Interviewer: The target is a DUF1871 domain-containing protein from Listeria.

Target sequence: MKSNVVKSVINEWDPINLFPLAPENEYEVEIASIGKFMEESSNMTVAKLSKRIGETFVEAFGIDVYTQTSEGEIAKQILKNFYND

Starting binder: SEEEIKKILEKEINAAVDELKELLEELKELRKKIPDAEADIKMEQSEELLEIVSDVLTDEESTAQEYAKALSILIIKIRRMRAIIRKLRKRLQ

Co-folded model of the target and the binder:
Amino acid sequence: MKSNVVKSVINEWDPINLFPLAPENEYEVEIASIGKFMEESSNMTVAKLSKRIGETFVEAFGIDVYTQTSEGEIAKQILKNFYND
Amino acid sequence: SEEEIKKILEKEINAAVDELKELLEELKELRKKIPDAEADIKMEQSEELLEIVSDVLTDEESTAQEYAKALSILIIKIRRMRAIIRKLRKRLQ
């Protein structure tokens, strides 16, 4: 359920511009990592999530492929949907 | 011409496909020794990507831009496969 929110936002964001050609689950490892981070934190903030999103994508794709730009907005979208039912 | 560009890209795509297939087989062998959920996901992703690339190459309507995009995605996948393979090999040593 909560990983579905992360999946939806990350796939729509598509920061590496992989879609529509790449497999639909191309970000699944990154989505799972971010979702686990959120589940393990008792005090999630936009700043904490934004930093983890950036670190996750830099680690996964490298700075030559991933340009850090809008993680703050993505974190806001995830948190809005994660805690809003 | 666009057809000449597609021919050049196709050679590079085929070389990348061959490398991805080799990495996929290597990961399958390592996976037998070390269960790893990330490796399973990446094997599935690679198998699907190979099918998608085959569809791009066999579709007469595919553009040179689609060929270039397929190549860039293959290169990224190869990097990710090399990374998971290195991770698993380190755990075996």

All structures and binding effects here are computational inferences, not measurements.

The first trial swaps the binder's isoleucine 52 to valine and alanine 70 to serine. Is that predicted to weaken or strengthen the association?

Designer: Weaken it. Ile52, on the binder's second helix, rests against the target's loop residues Leu21 and Pro23, while the shorter valine reaches only Leu21. Ser70, on the third helix, grazes Leu21 as alanine does. Reduced nonpolar contact may be the cost, and the starting design remains the running best.

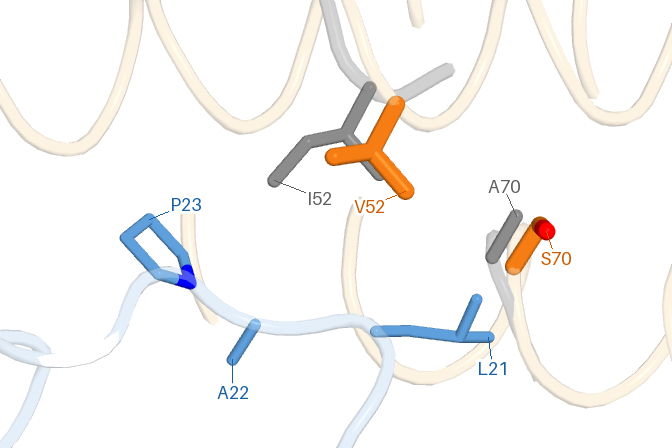
Isoleucine 52 to valine and alanine 70 to serine near target Leu21, Ala22 and Pro23, with old side chains gray, new ones orange and target residues blue. The close-ups each come from a single predicted structure, whose polar contacts are dashed; the discussion ignores those that don't recur across predictions.

Interviewer: Would glutamate 44 to serine with glutamine 45 to alanine tighten or loosen the modelled grip?

Designer: Loosen it greatly, leaving no reliable bound arrangement. On the second helix, Glu44 only brushes the target's Asn25, but Gln45 hydrogen-bonds to the backbone of target Asn25 and Glu26. Alanine cannot do that, though either swap could contribute.

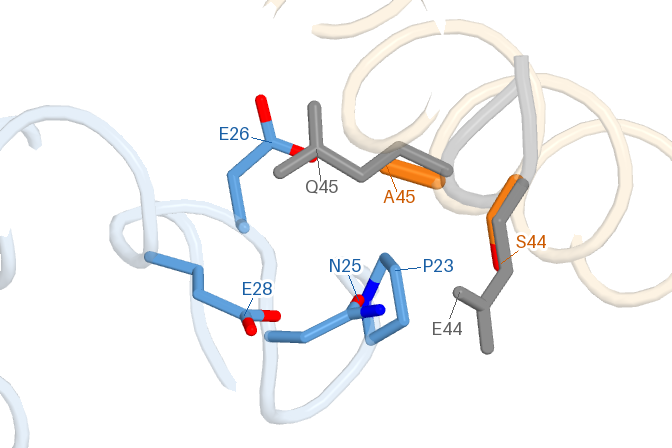
Glutamine 45 to alanine and glutamate 44 to serine near target Asn25 and Glu26.

Interviewer: Is predicted binding worse or better with isoleucine 76 to phenylalanine and arginine 80 to valine?

Designer: Far worse, and the binder's placement becomes uncertain. Both third-helix residues originally lie against the target's Phe61. Arg80 also forms salt bridges with target Glu26 and Glu30 and hydrogen-bonds to the Glu26 backbone. Valine offers none of that polar chemistry, and phenylalanine may be too bulky.

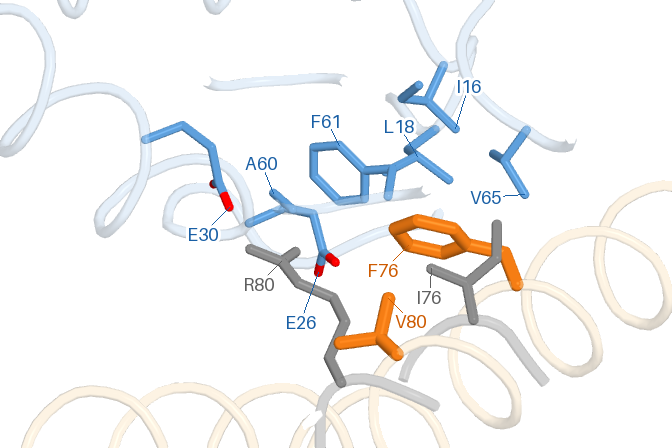
Isoleucine 76 to phenylalanine and arginine 80 to valine near target Glu26, Glu30 and Phe61.

Interviewer: Weaker or stronger in the prediction: glutamate 38 to isoleucine with isoleucine 76 to tyrosine?

Designer: Much weaker, with no trustworthy complex to inspect. Beforehand, Glu38 on the second helix touches the target's Val29, and Ile76 meets its Phe61. A ring at 76 may crowd that spot, but both aromatic swaps come paired with other changes.

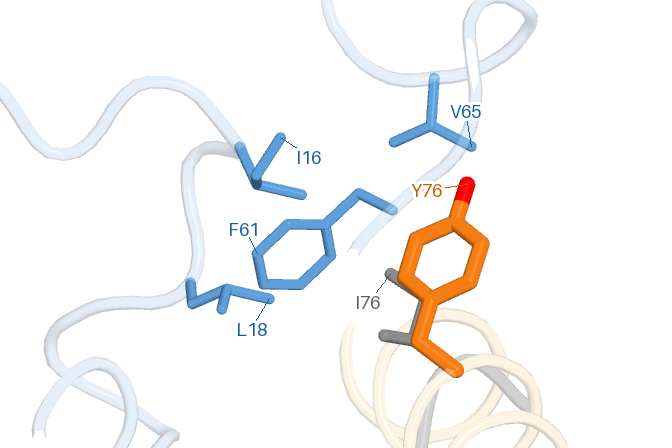
Isoleucine 76 to tyrosine near target Leu18, Phe61 and Val65.

Interviewer: What affinity change is expected from glutamate 44 to lysine with arginine 80 to glutamate?

Designer: A large decrease, again without a dependable placement. Position 44 has little target contact to lose. At 80, a negative charge replaces the positive one that pairs with the target's Glu26 and Glu30, so repulsion is a plausible cause.

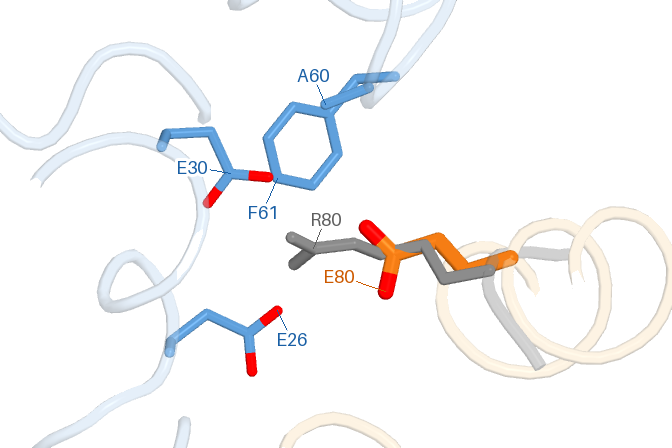
Arginine 80 to glutamate near target Glu26 and Glu30.

Interviewer: Does isoleucine 73 to valine improve the modelled fit?

Designer: Yes, predicted binding improves. On the third helix, Ile73 contacts the target's Leu21 and Ala22, whereas valine contacts Leu18 and Ala22. The binder's Lys69 also gains contact with target Leu18 and a hydrogen bond to the backbone of target Phe19. A smaller side chain may let the loop settle closer. This becomes the running best.

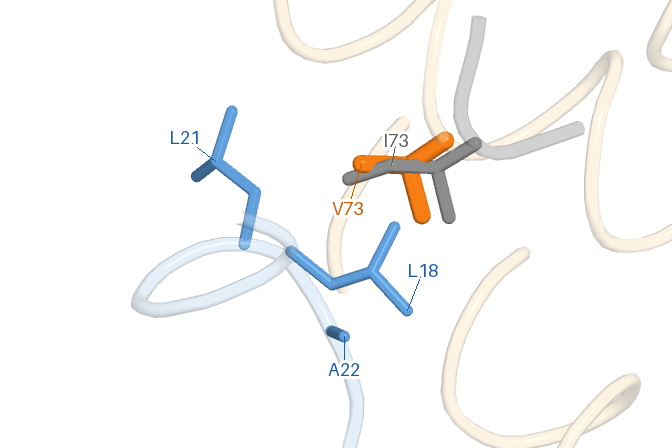
Isoleucine 73 to valine near target Leu18, Leu21 and Ala22.

Interviewer: Are alanine 70 to leucine and lysine 77 to arginine predicted to weaken or strengthen the association?

Designer: Strengthen it. Leucine makes real nonpolar contact with the target's Leu21, which alanine hardly reaches. Arg77, also on the third helix, preserves lysine's salt bridge with target Glu26, and the binder's Ile76 picks up target Val65. Either swap could be responsible, and both join the running best.

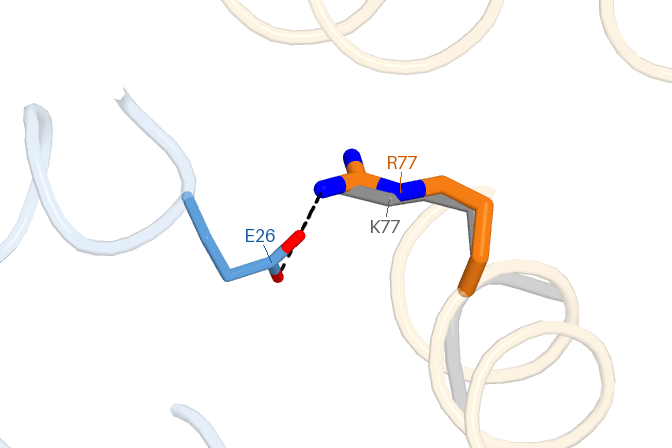
Lysine 77 to arginine near target Glu26.

Interviewer: Would glutamate 48 to glutamine with arginine 77 to alanine tighten or loosen the computed grip?

Designer: Loosen it. On the second helix, Gln48 sits against the target's Pro23 just as glutamate does. Ala77 loses the salt bridge to target Glu26 and finds no lasting replacement, making it the likelier cause. Neither swap is kept.

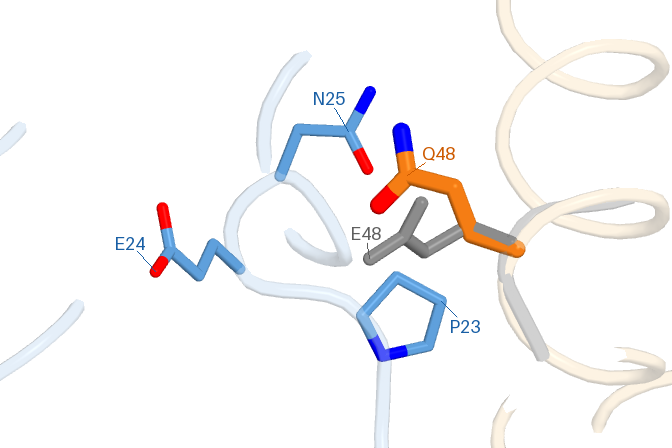
Glutamate 48 to glutamine near target Pro23, Glu24 and Asn25.

Interviewer: Is predicted binding worse or better with lysine 42 to histidine and leucine 49 to glutamine?

Designer: Better. Both sit on the second helix. Lys42 has no consistent partner, while histidine meets the target's Val29. Gln49 retains leucine's contact with target Pro23 and adds a hydrogen bond to the backbone of target Leu21, which a hydrocarbon side chain cannot make. The binder's Ile52 also gains target Ala22. The pair shares the credit and enters the running best.

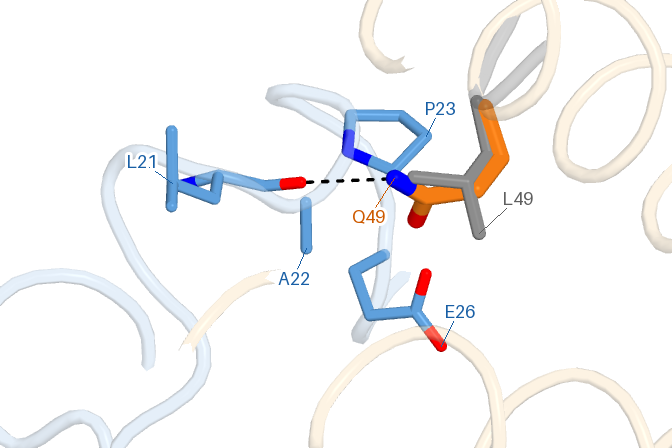
Leucine 49 to glutamine near target Leu21, Ala22, Pro23 and Glu26.

Interviewer: Weaker or stronger in the prediction: valine 73 to methionine?

Designer: Much weaker. In the running best, Val73 touches the target's Leu18, Leu21 and Ala22, and so does methionine. But its binder neighbours suffer: Lys69 loses a hydrogen bond to target Asn17, Leu70 loses Leu21, and Ile76 loses Leu18. Since valine also beats isoleucine, extra length here probably pushes the loop away.

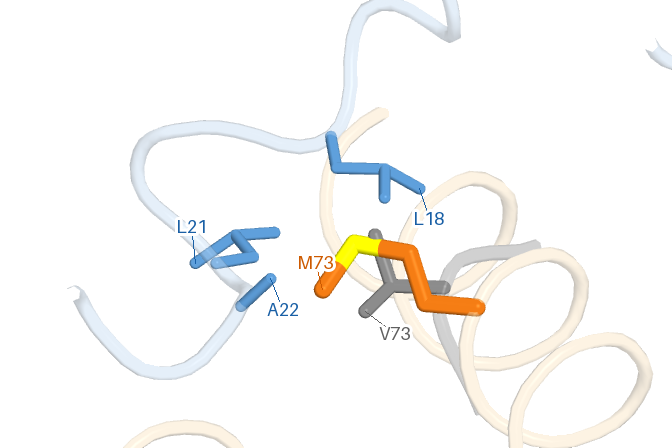
Valine 73 to methionine near target Leu18, Leu21 and Ala22.

Interviewer: What affinity change is expected from valine 56 to glutamine?

Designer: None to speak of. Either side chain at this second-helix position only skims the target's Leu21, so its polarity seems to matter little. The running best keeps valine.

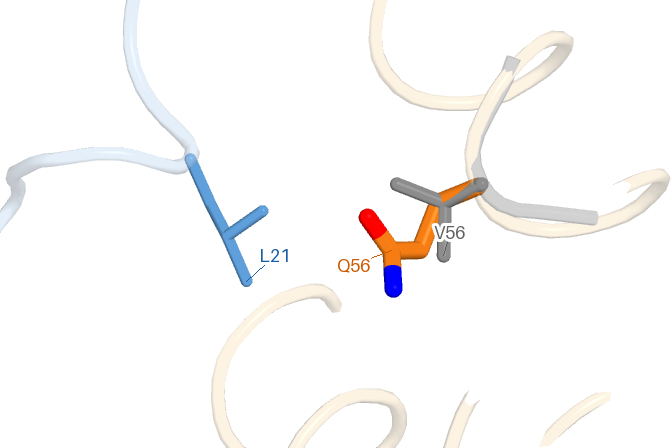
Valine 56 to glutamine near target Leu21.

Interviewer: Do glutamine 45 to methionine and lysine 69 to arginine improve the modelled fit?

Designer: No, predicted binding worsens sharply. Met45 touches the target's Asn25 and Glu26 but gives up glutamine's hydrogen bonds to their backbone. Arg69 still hydrogen-bonds to target Asn17 and Phe19 and touches Leu21, yet loses lysine's contact with Leu18. Either loss could matter, and both swaps are dropped.

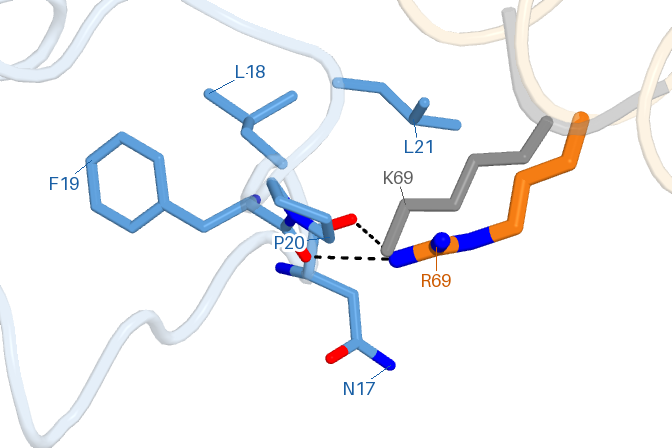
Lysine 69 to arginine near target Asn17, Leu18, Phe19 and Leu21.

Interviewer: Are isoleucine 52 to valine and arginine 80 to isoleucine predicted to weaken or strengthen the association?

Designer: Weaken it greatly. Val52 keeps the target's Leu21 but loses Ala22 and Pro23. Ile80 keeps target Phe61 but forfeits the salt bridges and backbone hydrogen bond. The binder's Lys69 also loses its bond to target Asn17, and Ile76 loses target Leu18. Nonpolar contact alone seems a poor substitute for arginine, though the swaps can't be separated.

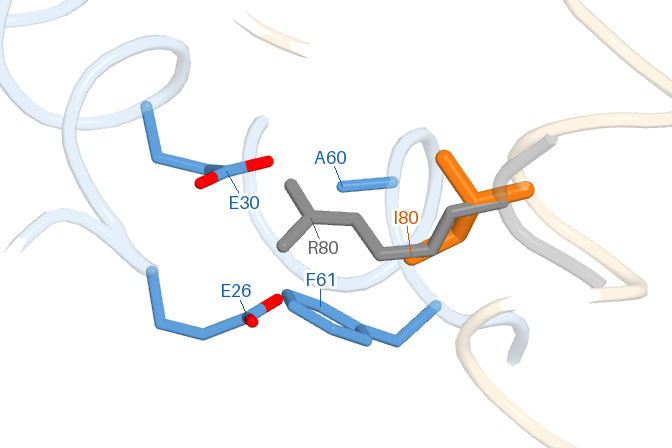
Arginine 80 to isoleucine near target Glu26, Glu30 and Phe61.

Interviewer: Would arginine 77 to threonine tighten or loosen the modelled grip?

Designer: Loosen it a great deal. Short, uncharged threonine loses the salt bridge to the target's Glu26 and makes no stable contact. The binder's Gln49 also slips off target Pro23, and Ile76 off target Leu18. As a lone swap, it supports the need for a long, positive side chain here.

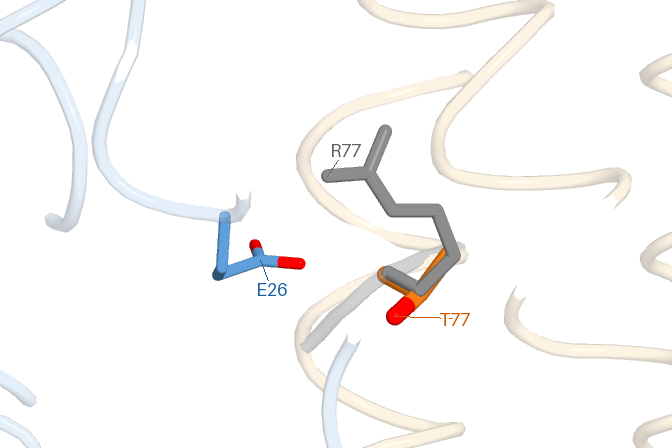
Arginine 77 to threonine near target Glu26.

Interviewer: Is predicted binding worse or better with glutamine 45 to valine and glutamate 48 to asparagine?

Designer: Neither; it is about unchanged. Val45 trades the backbone hydrogen bonds for contact with the target's Pro23, Asn25 and Glu26. Asn48 keeps Pro23 and adds a hydrogen bond to Asn25, while the binder's Lys69 loses its bond to target Asn17. Gains may offset losses, so Gln45 is replaceable in this pairing. The running best stays as it is.

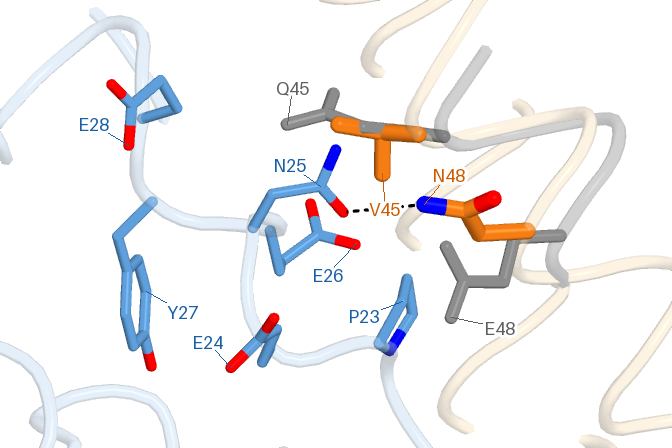
Glutamine 45 to valine and glutamate 48 to asparagine near target Pro23, Asn25 and Glu26.

Interviewer: Weaker or stronger in the prediction: arginine 79 to glutamate with arginine 80 to tyrosine?

Designer: Much weaker. On the third helix, Glu79 loses arginine's salt bridge to the target's Asp64. Tyr80 hydrogen-bonds to target Glu30 and touches Ala60 and Phe61, but makes no salt bridges. The binder's Lys69 and Ile76 again lose their Asn17 bond and Leu18 contact, respectively. Removing positive charge from this acidic surface probably explains much of the decline.

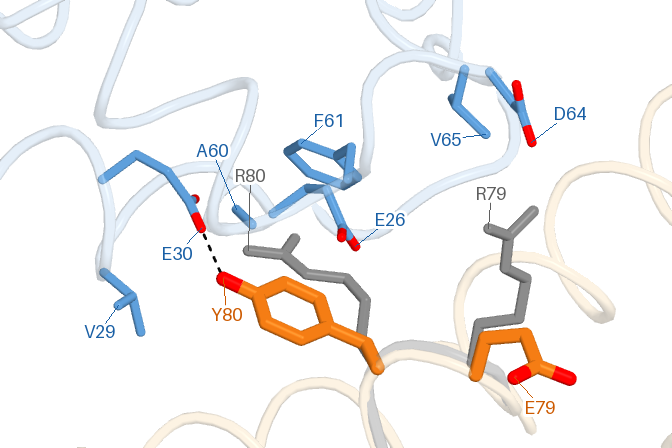
Arginine 80 to tyrosine and arginine 79 to glutamate near target Glu30, Phe61 and Asp64.

Interviewer: Which design is best overall?

Designer: The one carrying lysine 42 to histidine, leucine 49 to glutamine, alanine 70 to leucine, isoleucine 73 to valine and lysine 77 to arginine. It is predicted to bind far better than the start, with a confidently modelled interface.

Final binder: SEEEIKKILEKEINAAVDELKELLEELKELRKKIPDAEADIHMEQSEEQLEIVSDVLTDEESTAQEYAKLLSVLIIRIRRMRAIIRKLRKRLQ

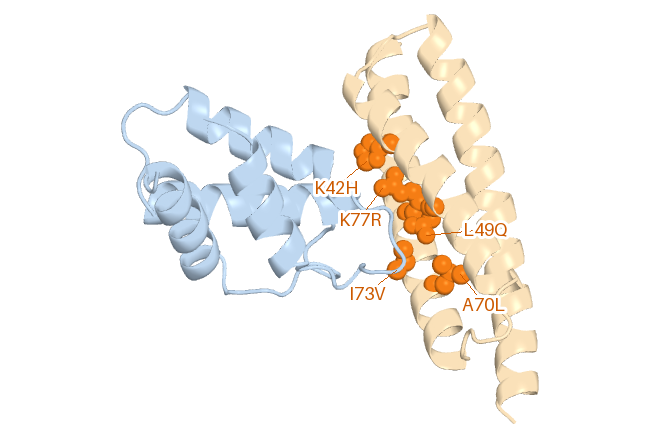
The final complex, with the target pale blue, the binder pale orange and side chains that differ from the start as orange spheres.

Interviewer: What does this target want from a binder?

Designer: The predictions favor long, positive side chains facing its acidic residues: the binder's Arg77 and Arg80 at target Glu26, Arg80 also at Glu30, and Arg79 at Asp64. That evidence is cleanest at 77, since the others change only in pairs.

Along the target's loop from Asn17 to Pro23, they favor carefully sized nonpolar groups, namely the binder's Ile52, Leu70 and compact Val73, with Lys69 and Gln49 supplying hydrogen bonds. The binder's Ile76 covers target Leu18 and Phe61, while Glu38, Ile41 and His42 meet target Val29. Binder positions 45 and 48 fare similarly as glutamine with glutamate or valine with asparagine, each pair offering a hydrogen bond to target Asn25.

They disfavor losing positive charge at 77, 79 or 80 and lengthening the side chain at 73. On less direct evidence, they also disfavor shortening Ile52, aromatic rings at 76 and arginine at 69.